A minibinder against an actinomycete metal-dependent hydrolase

The target is a metal-dependent hydrolase from Actinomycetes, or possibly one domain of it. Its sequence is: MERQRPDYGPDVEVRRSRRRRRTYQARAEGGKVVVLAPADIDPAQERREVTALVERVRGRTANRLDDAALERRARRLAEEVLDGRPEFESIRWVRNMTRRWGSVSLGPNRIRISHRLAEVPDYVLDDVIVHELAHTFVEGGHGPEFWAWASRAPQHERARGYLEAYQRWGGIGR

The site has two parts. One is a helical surface where aromatic and small residues lie between arginines, and the other is a neighboring arginine-rich patch of strands and a loop.

The binder is a helical protein of 74 residues that starts as: QLSEEQRLGLILELAVAASDGEWEKVWKLIEEDGVDLKEVIEDIEEMLENPEEYPENFVKVLKEMLEIFKKRLQ

This is the structural model for those sequences.
């Protein structure tokens, strides 16, 4: 008798594959947890494995949303990539930014970074940080001068590609 | 040369260009990074061993890339 597959709520997506024999994998993806799971496993066993993985991913995500570490990273990038030109009051992670990856409130120059970037590769996060830092000292939006500074981010083009892929297909890979 | 993370980043960048039909950009990206096309093919084939782990529209782009890349090697 076949049982109904467990429901883990709206913030957990389980992708089941008949090709997976017993292995489970999980990753954070835009505020959700995506779990790759076997298709033909006892529902009670699946629930135990998925619940444990989700808890581990959420714990790692919470540990990565450290505003102090983000600020240390931004200060280093400002010095090393942008010649120490950025001046900003603060930088922090935010959970309510859905249309942008980051923003700057000009004047005091308070920077906000989308929590969705907590699980991307460092070069992608760094690209967004450098982008927002450039806004603190380059006037006039996204003109040639702005991109001359912003493109100094290591692997800038690769990071822009990653972000575009994220917009189209969600988080891919680890 | 490229780490696993960097190779994934390249494949994602290639997939974006391919999905837009920008094949001249695809070839330029491969050439500029000095990447062996055979290695890119092997990476895509590895991803496609478990296609259900990815969104369907992404899988379609990977399959198209794979077909075109293999023809290029002939």
């Amino acid at each position: 008798m076949e049982r109904q597959r467990p429901d883990y709520g709206p913030d957990v997506e389980v992708r089941r594959s008949r090709r997976r024999r017993r292995t489970y994998q999980a990753r954070a993806e835009g505020g959700k947890v995506v779990v790759l799971a076997p298709a033909d496993i006892d529902p009670a066993q699946e629930r135990r494995e998925v619940t444990a993985l989700v808890e581990r991913v959420r714990g790692r995500t919470a540990n990565r949303l450290d505003d102090a570490a983000l600020e240390r990273r931004a200060r280093r990038l400002a010095e090393e990539v942008l010649d120490g030109r950025p001046e900003f009051e603060s930088i922090r992670w935010v959970r309510n930014m859905t249309r942008r990856w980051g923003s700057v409130s000009l004047g005091p120059n308070r920077i906000r970074i989308s929590h969705r970037l907590a699980e991307v590769p460092d070069y992608v996060l760094d690209d967004v940080i450098v982008h927002e830092l450039a806004h603190t000292f380059v006037e006039g939006g996204h003109g040639p001068e702005f991109w001359a500074w912003a493109s100094r981010a290591p692997q800038h083009e690769r990071a822009r590609g990653y972000l575009e892929a994220y917009q189209r297909w969600g988080g891919i890979g680890r | 040369q490229l780490s696993e993370e960097q190779r994934l980043g390249l494949i994602l960048e290639l997939a974006v260009a391919a999905s837009d039909g920008e094949w001249e950009k695809v070839w330029k990206l491969i050439e500029e990074d000095g990447v062996d096309l055979k290695e890119v093919i092997e990476d895509i084939e590895e991803m496609l061993e478990n296609p259900e782990e990815y969104p369907e529209n992404f899988v379609k782009v990977l399959k198209e890339m794979l077909e075109i890349f293999k023809k290029r090697l002939q």

In the starting design, the binder's first helix lays L12 against target Y162, A165 and I172, and V16 against target E164, A165 and W169. Binder A15, S19, P55 and F58 also gather around that tryptophan. Binder E13 and D33 form salt bridges with target R158, binder D20 with target R168, and binder E53 with target R20.

Each round makes substitutions in the best design so far, called the parent sequence. All structures and effects on binding are computed predictions, presumably reasonable estimates but not measured results.

Scoring P55Y in the first round suggests poorer binding to the target. The proline sits in a binder loop and rests on target W169. Tyrosine keeps that contact and reaches target G170, but the adjacent binder Y54 comes off target I172. The larger ring may find room only at its neighbor's expense.

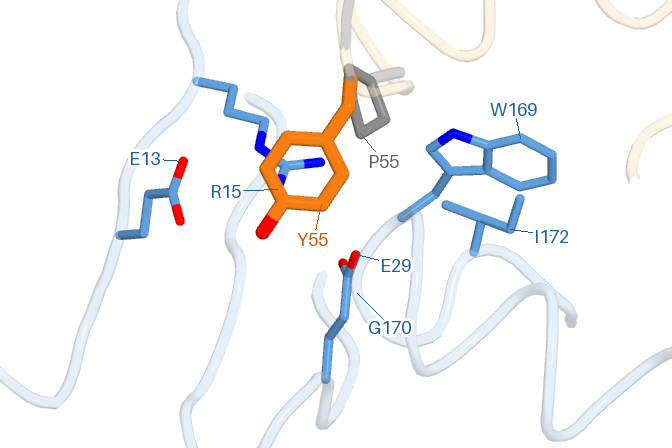
P55Y near target W169, G170 and I172, with the old side chain in gray, the new one in orange and target residues in blue. Throughout, dashed lines are the polar contacts of just the one model drawn; a bond that most other predictions lack is treated as absent in the text.

The thing to know about E5P is that it is predicted to weaken the interaction. Binder E5, early in the first helix, lies against target P121 and Y123. Proline retains P121 alone, and a new hydrogen bond from binder Q6 to target Q155 apparently does not make up for leaving the tyrosine.

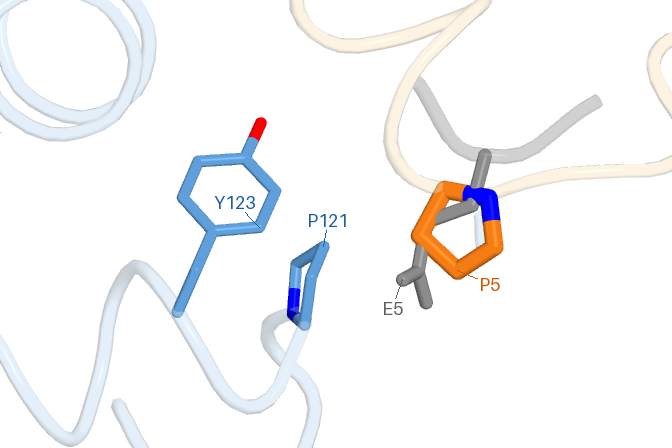
E5P beside target P121 and Y123.

When G9E is introduced, the modelled complex is far weaker. Binder G9 only grazes target Y123 and R158, and the variant cannot be placed reliably on the target. Although an acid near an arginine looks attractive, the first helix may need the absence of a side chain here to approach closely.

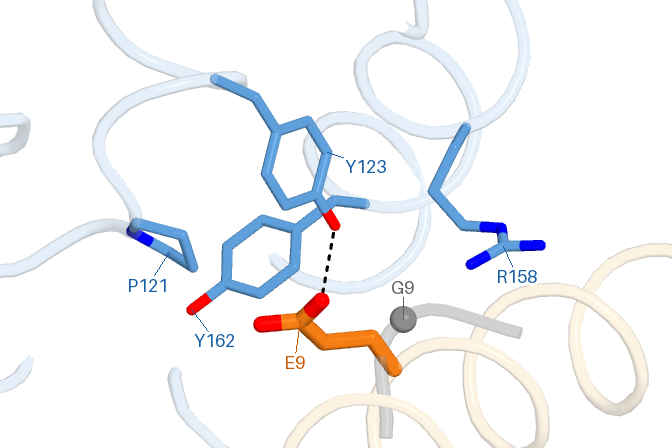
G9E with target Y123, R158 and Y162.

Next to the parent sequence, the E5F+Y54L+N57D variant is expected to bind far worse. In the parent, binder E5 meets target P121 and Y123, binder Y54 covers target I172, and binder N57, in the fourth helix, brushes target W169. The variant has no dependable binding geometry, so the loss cannot be traced to a particular contact.

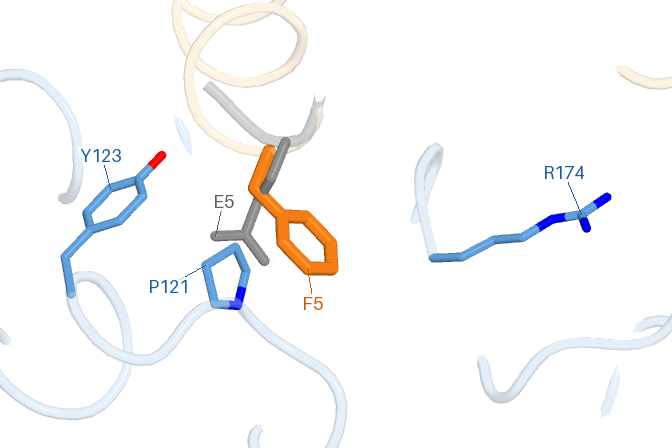
E5F with target P121, Y123 and R174.

Per the model, L10Y+A15P+V16I greatly impairs recognition of the target. All three positions lie in the first helix, where L10 leans on target R158, A15 and V16 meet target W169, and V16 has a backbone hydrogen bond with target R168. No convincing complex emerges. A proline in mid-helix is the natural suspect because it interrupts helical hydrogen bonding, but it is not tested alone.

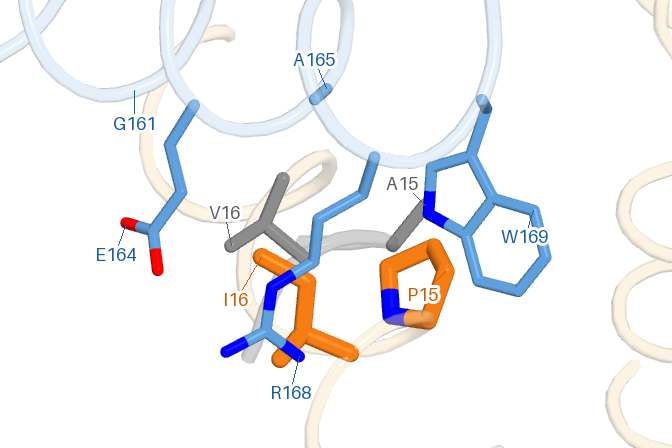
V16I and A15P near target E164, A165, R168 and W169.

Evaluating S19G+E53K+P55S suggests poorer predicted binding. Glycine gives up binder S19's hydrogen bond to target R168 and its contact with target W169, and S55 scarcely reaches that ring. The charge reversal at binder position 53 exchanges a salt bridge with target R20 for one with target E13 and adds a backbone hydrogen bond to target R174. The binder shifts, bringing its E4 to target R20 and Q25 and taking its E52 off target S17. These new polar contacts may be worth less than those surrendered.

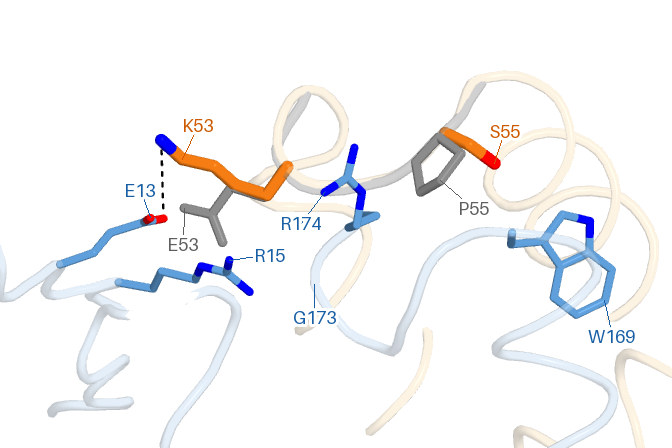
E53K and P55S near target E13, R15, W169 and R174, with the old binder laid onto the new pose.

The main point about L12M+E53Q+F58L is that it sharply weakens the computed interaction. It alters binder L12, seated on target Y162, A165 and I172, removes the charge that binder E53 offers target R20, and takes the ring of binder F58 away from target W169 and I172. Any of these could matter, and the variant's placement is too uncertain to distinguish them.

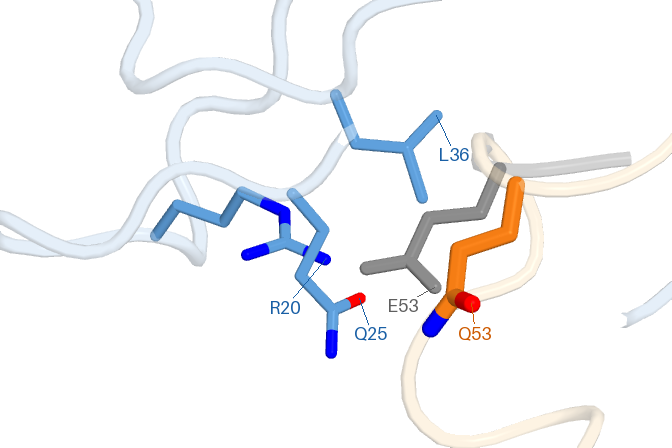
E53Q near target R20, Q25 and L36, with the variant laid onto the earlier design's pose.

With E13Y in place, the predicted complex is weaker. Binder E13, in the first helix, lies along target R158 and pairs with its charge. Tyrosine spreads over target E157, R158 and G161 and hydrogen bonds to E157. Here the broader contact seems not to repay the lost salt bridge.

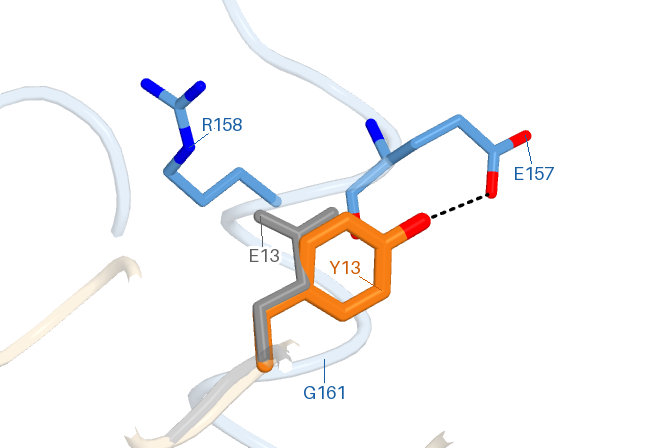
E13Y with target E157, R158 and G161, the old binder superposed on the new pose.

Compared with the parent sequence, the E5G variant is predicted to bind worse. Glycine leaves target P121 and only skims target Y123. Together with E5P, this suggests that binder position 5 benefits from a side chain with some reach, although glycine and proline could also each disturb the helix.

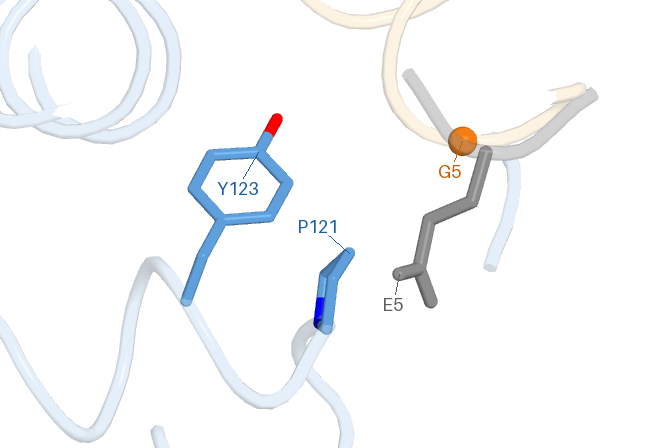
E5G beside target P121 and Y123.

According to the model, L10R+E49L+F58V severely impairs recognition. No reliable arrangement is found, so only the old contacts offer clues. Arginine puts a positive charge where binder L10 touches target R158, valine shrinks the side chain covering target W169 and I172, and leucine removes a third-helix acid at the fringe of target R19. Their separate costs are unknown.

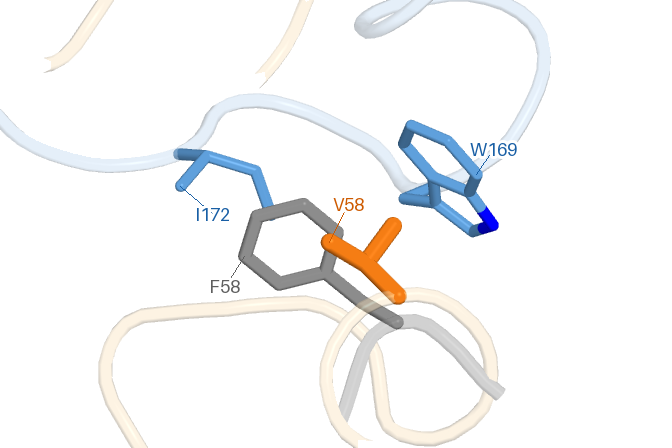
F58V with target W169 and I172, the variant superposed on the earlier design's pose.

Scoring G9Q+E49W+P51E suggests much poorer binding in the model. The original residues make only glancing contact, binder G9 with target Y123 and R158, and binder E49 and P51 with target R19, yet the variant finds no settled position. The result echoes G9E and fits a shortage of room at position 9, though the other substitutions may contribute.

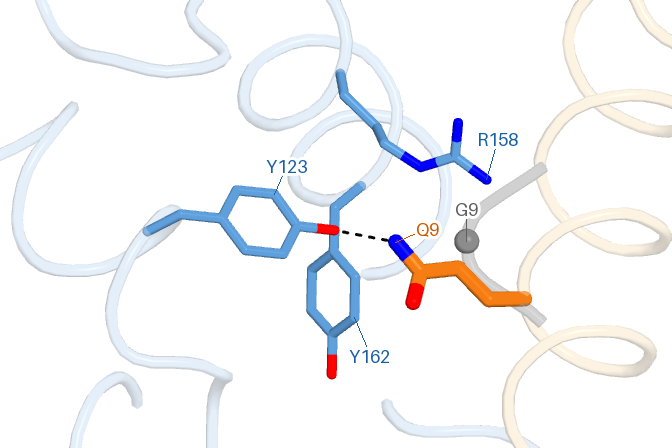
G9Q among target Y123, R158 and Y162.

What matters about E13A is that it weakens the modelled interaction. Alanine loses the salt bridge and packing with target R158 and hardly reaches target G161, while binder L10 also parts from the arginine. A methyl group is probably too small to engage this stretch of the target helix.

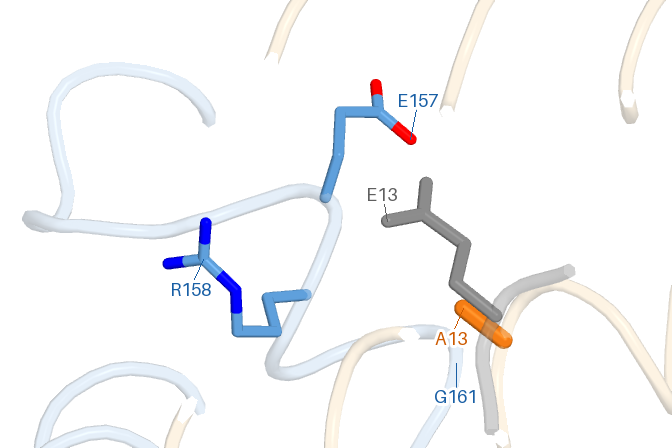
E13A opposite target E157, R158 and G161.

When E5K+L8R+E53D is introduced, the complex is expected to be far weaker. Positive charges replace binder E5, beside target P121 and Y123, and binder L8, beside target G173, while the acid paired with target R20 is shortened. Repulsion from an arginine-rich site is plausible, but there is no trustworthy structure to confirm it.

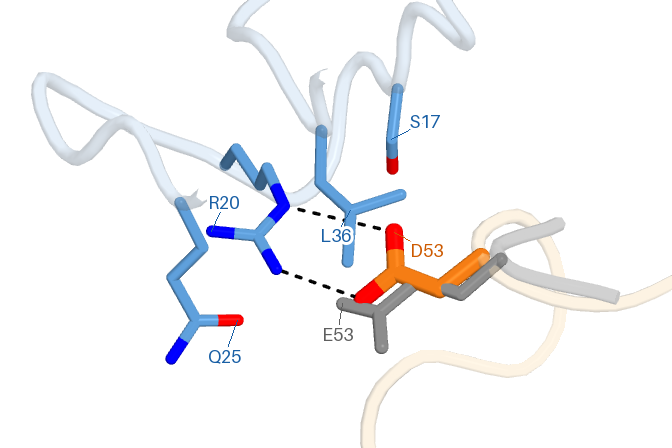
E53D near target S17, R20, Q25 and L36.

Set against the parent sequence, the A15S+E49D+E53D variant is computed to bind far worse. Binder S15 hydrogen bonds to target W169, binder D49 remains marginal at target R19, and binder D53 keeps the salt bridge to target R20 but loses the backbone hydrogen bond to target R15. Around W169, binder V16 and P55 give way to N57 and V61. At target R158, binder E13 loses its packing as binder Q6 gains a backbone hydrogen bond. Disturbed nonpolar packing around the tryptophan may contribute, but the contacts do not clearly explain so large a loss.

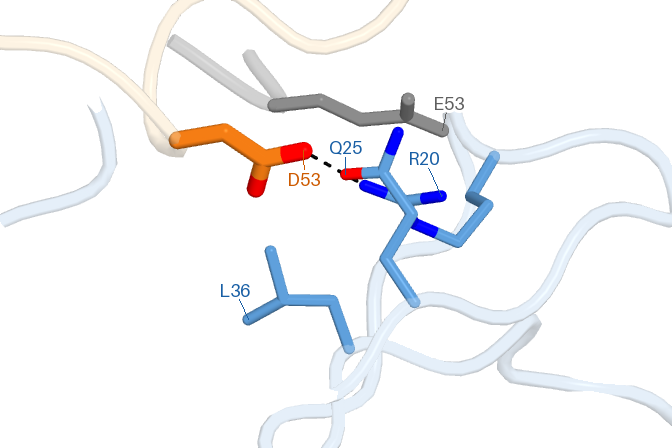
E53D with target R20, Q25 and L36.

Per the model, S19D probably enhances recognition of the target. Binder S19, in the first helix, hydrogen bonds to target R168, and aspartate turns this into a salt bridge while staying against target W169. Binder L8 also gains contact with target I172. A short acid seems well suited here, adding charge complementarity beside binder D20 with little extra bulk. S19D is carried forward in the parent sequence.

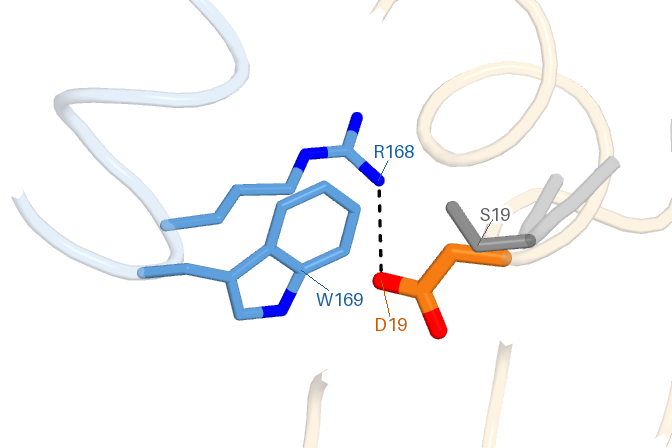
S19D beside target R168 and W169.

Evaluating L2I+Q6E+E13W suggests better predicted binding than that of the new parent sequence. Binder position 2 makes no lasting contact before or after. Binder Q6 only brushes target Q155 and R158, whereas E6 makes a backbone hydrogen bond with R158. Binder W13 gives up the salt bridge to that arginine and lies across target E157, R158 and G161, where the glycine plausibly leaves room for a broad ring.

The binder also shifts. Its E4 gains a salt bridge with target R20 and contact with target Q25, and its L8 meets target R27. Binder L10 leaves target R158, and the backbone hydrogen bonds from binder V16 to target R168 and from binder E49 to target R19 disappear. Since tyrosine at position 13 covers the same residues and fares worse, aromatic contact alone is an insufficient explanation. The gain belongs to the three substitutions together, and all enter the parent sequence.

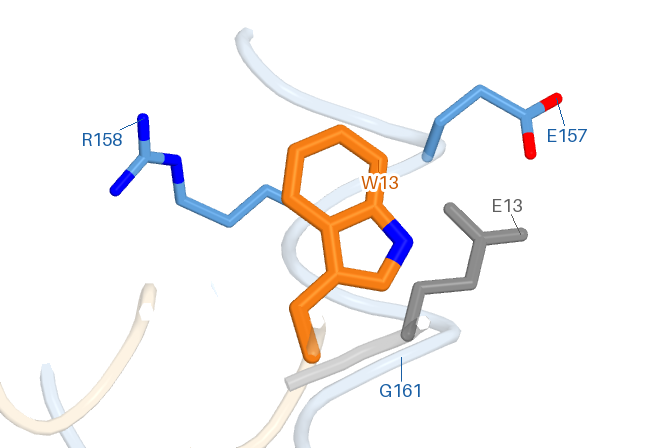
E13W with target E157, R158 and G161.

The thing to note about P55L is that it is predicted to weaken the interaction relative to this updated parent. Leucine still touches target W169, but binder E45 loses its packing against target R19. As tyrosine also keeps the tryptophan contact and fares worse, proline may matter for the shape it gives the binder loop. The parent keeps P55.

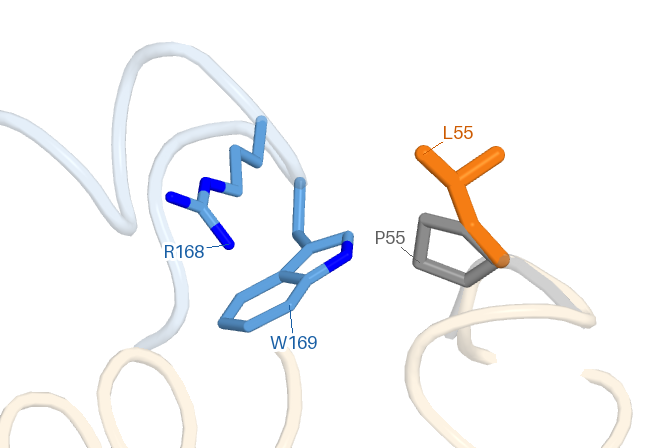
P55L near target R168 and W169, with the old binder laid onto the new pose.

The best design is L2I+Q6E+E13W+S19D, which has a confidently modelled interface and is predicted to bind far better than the starting design. Its sequence is: QISEEERLGLILWLAVAADDGEWEKVWKLIEEDGVDLKEVIEDIEEMLENPEEYPENFVKVLKEMLEIFKKRLQ

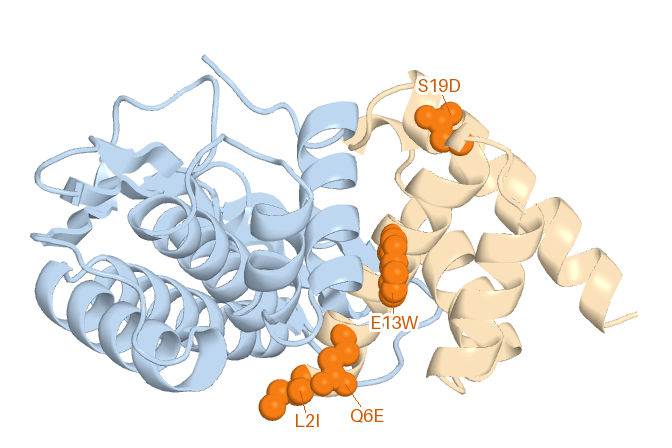
The whole final complex, with the target in pale blue, the binder in pale orange and the side chains that differ from the start as orange spheres.

Against this target, the predictions favor a nonpolar center bordered by acids. Binder L12 and V16 cover the target helix around A165, and binder A15, V16, P55 and F58 surround target W169. Binder D19 and D20 pair with target R168, D19 being the one gain isolated by a single substitution, and binder D33 pairs with target R158. Binder E4, E45, E46, E49 and E53 meet the patch formed by target R15, R19 and R20. Tryptophan is favored at binder position 13 in the company of I2 and E6, whereas tyrosine or alanine alone does worse than glutamate.

The predictions also favor keeping binder G9, E5 and P55. They argue against a long side chain at position 9, glycine or proline at position 5, and a bulkier residue at position 55. With less certainty, because the evidence comes from combined substitutions, they discourage added positive charge on the first helix, proline or serine at position 15, and a smaller side chain in place of binder F58.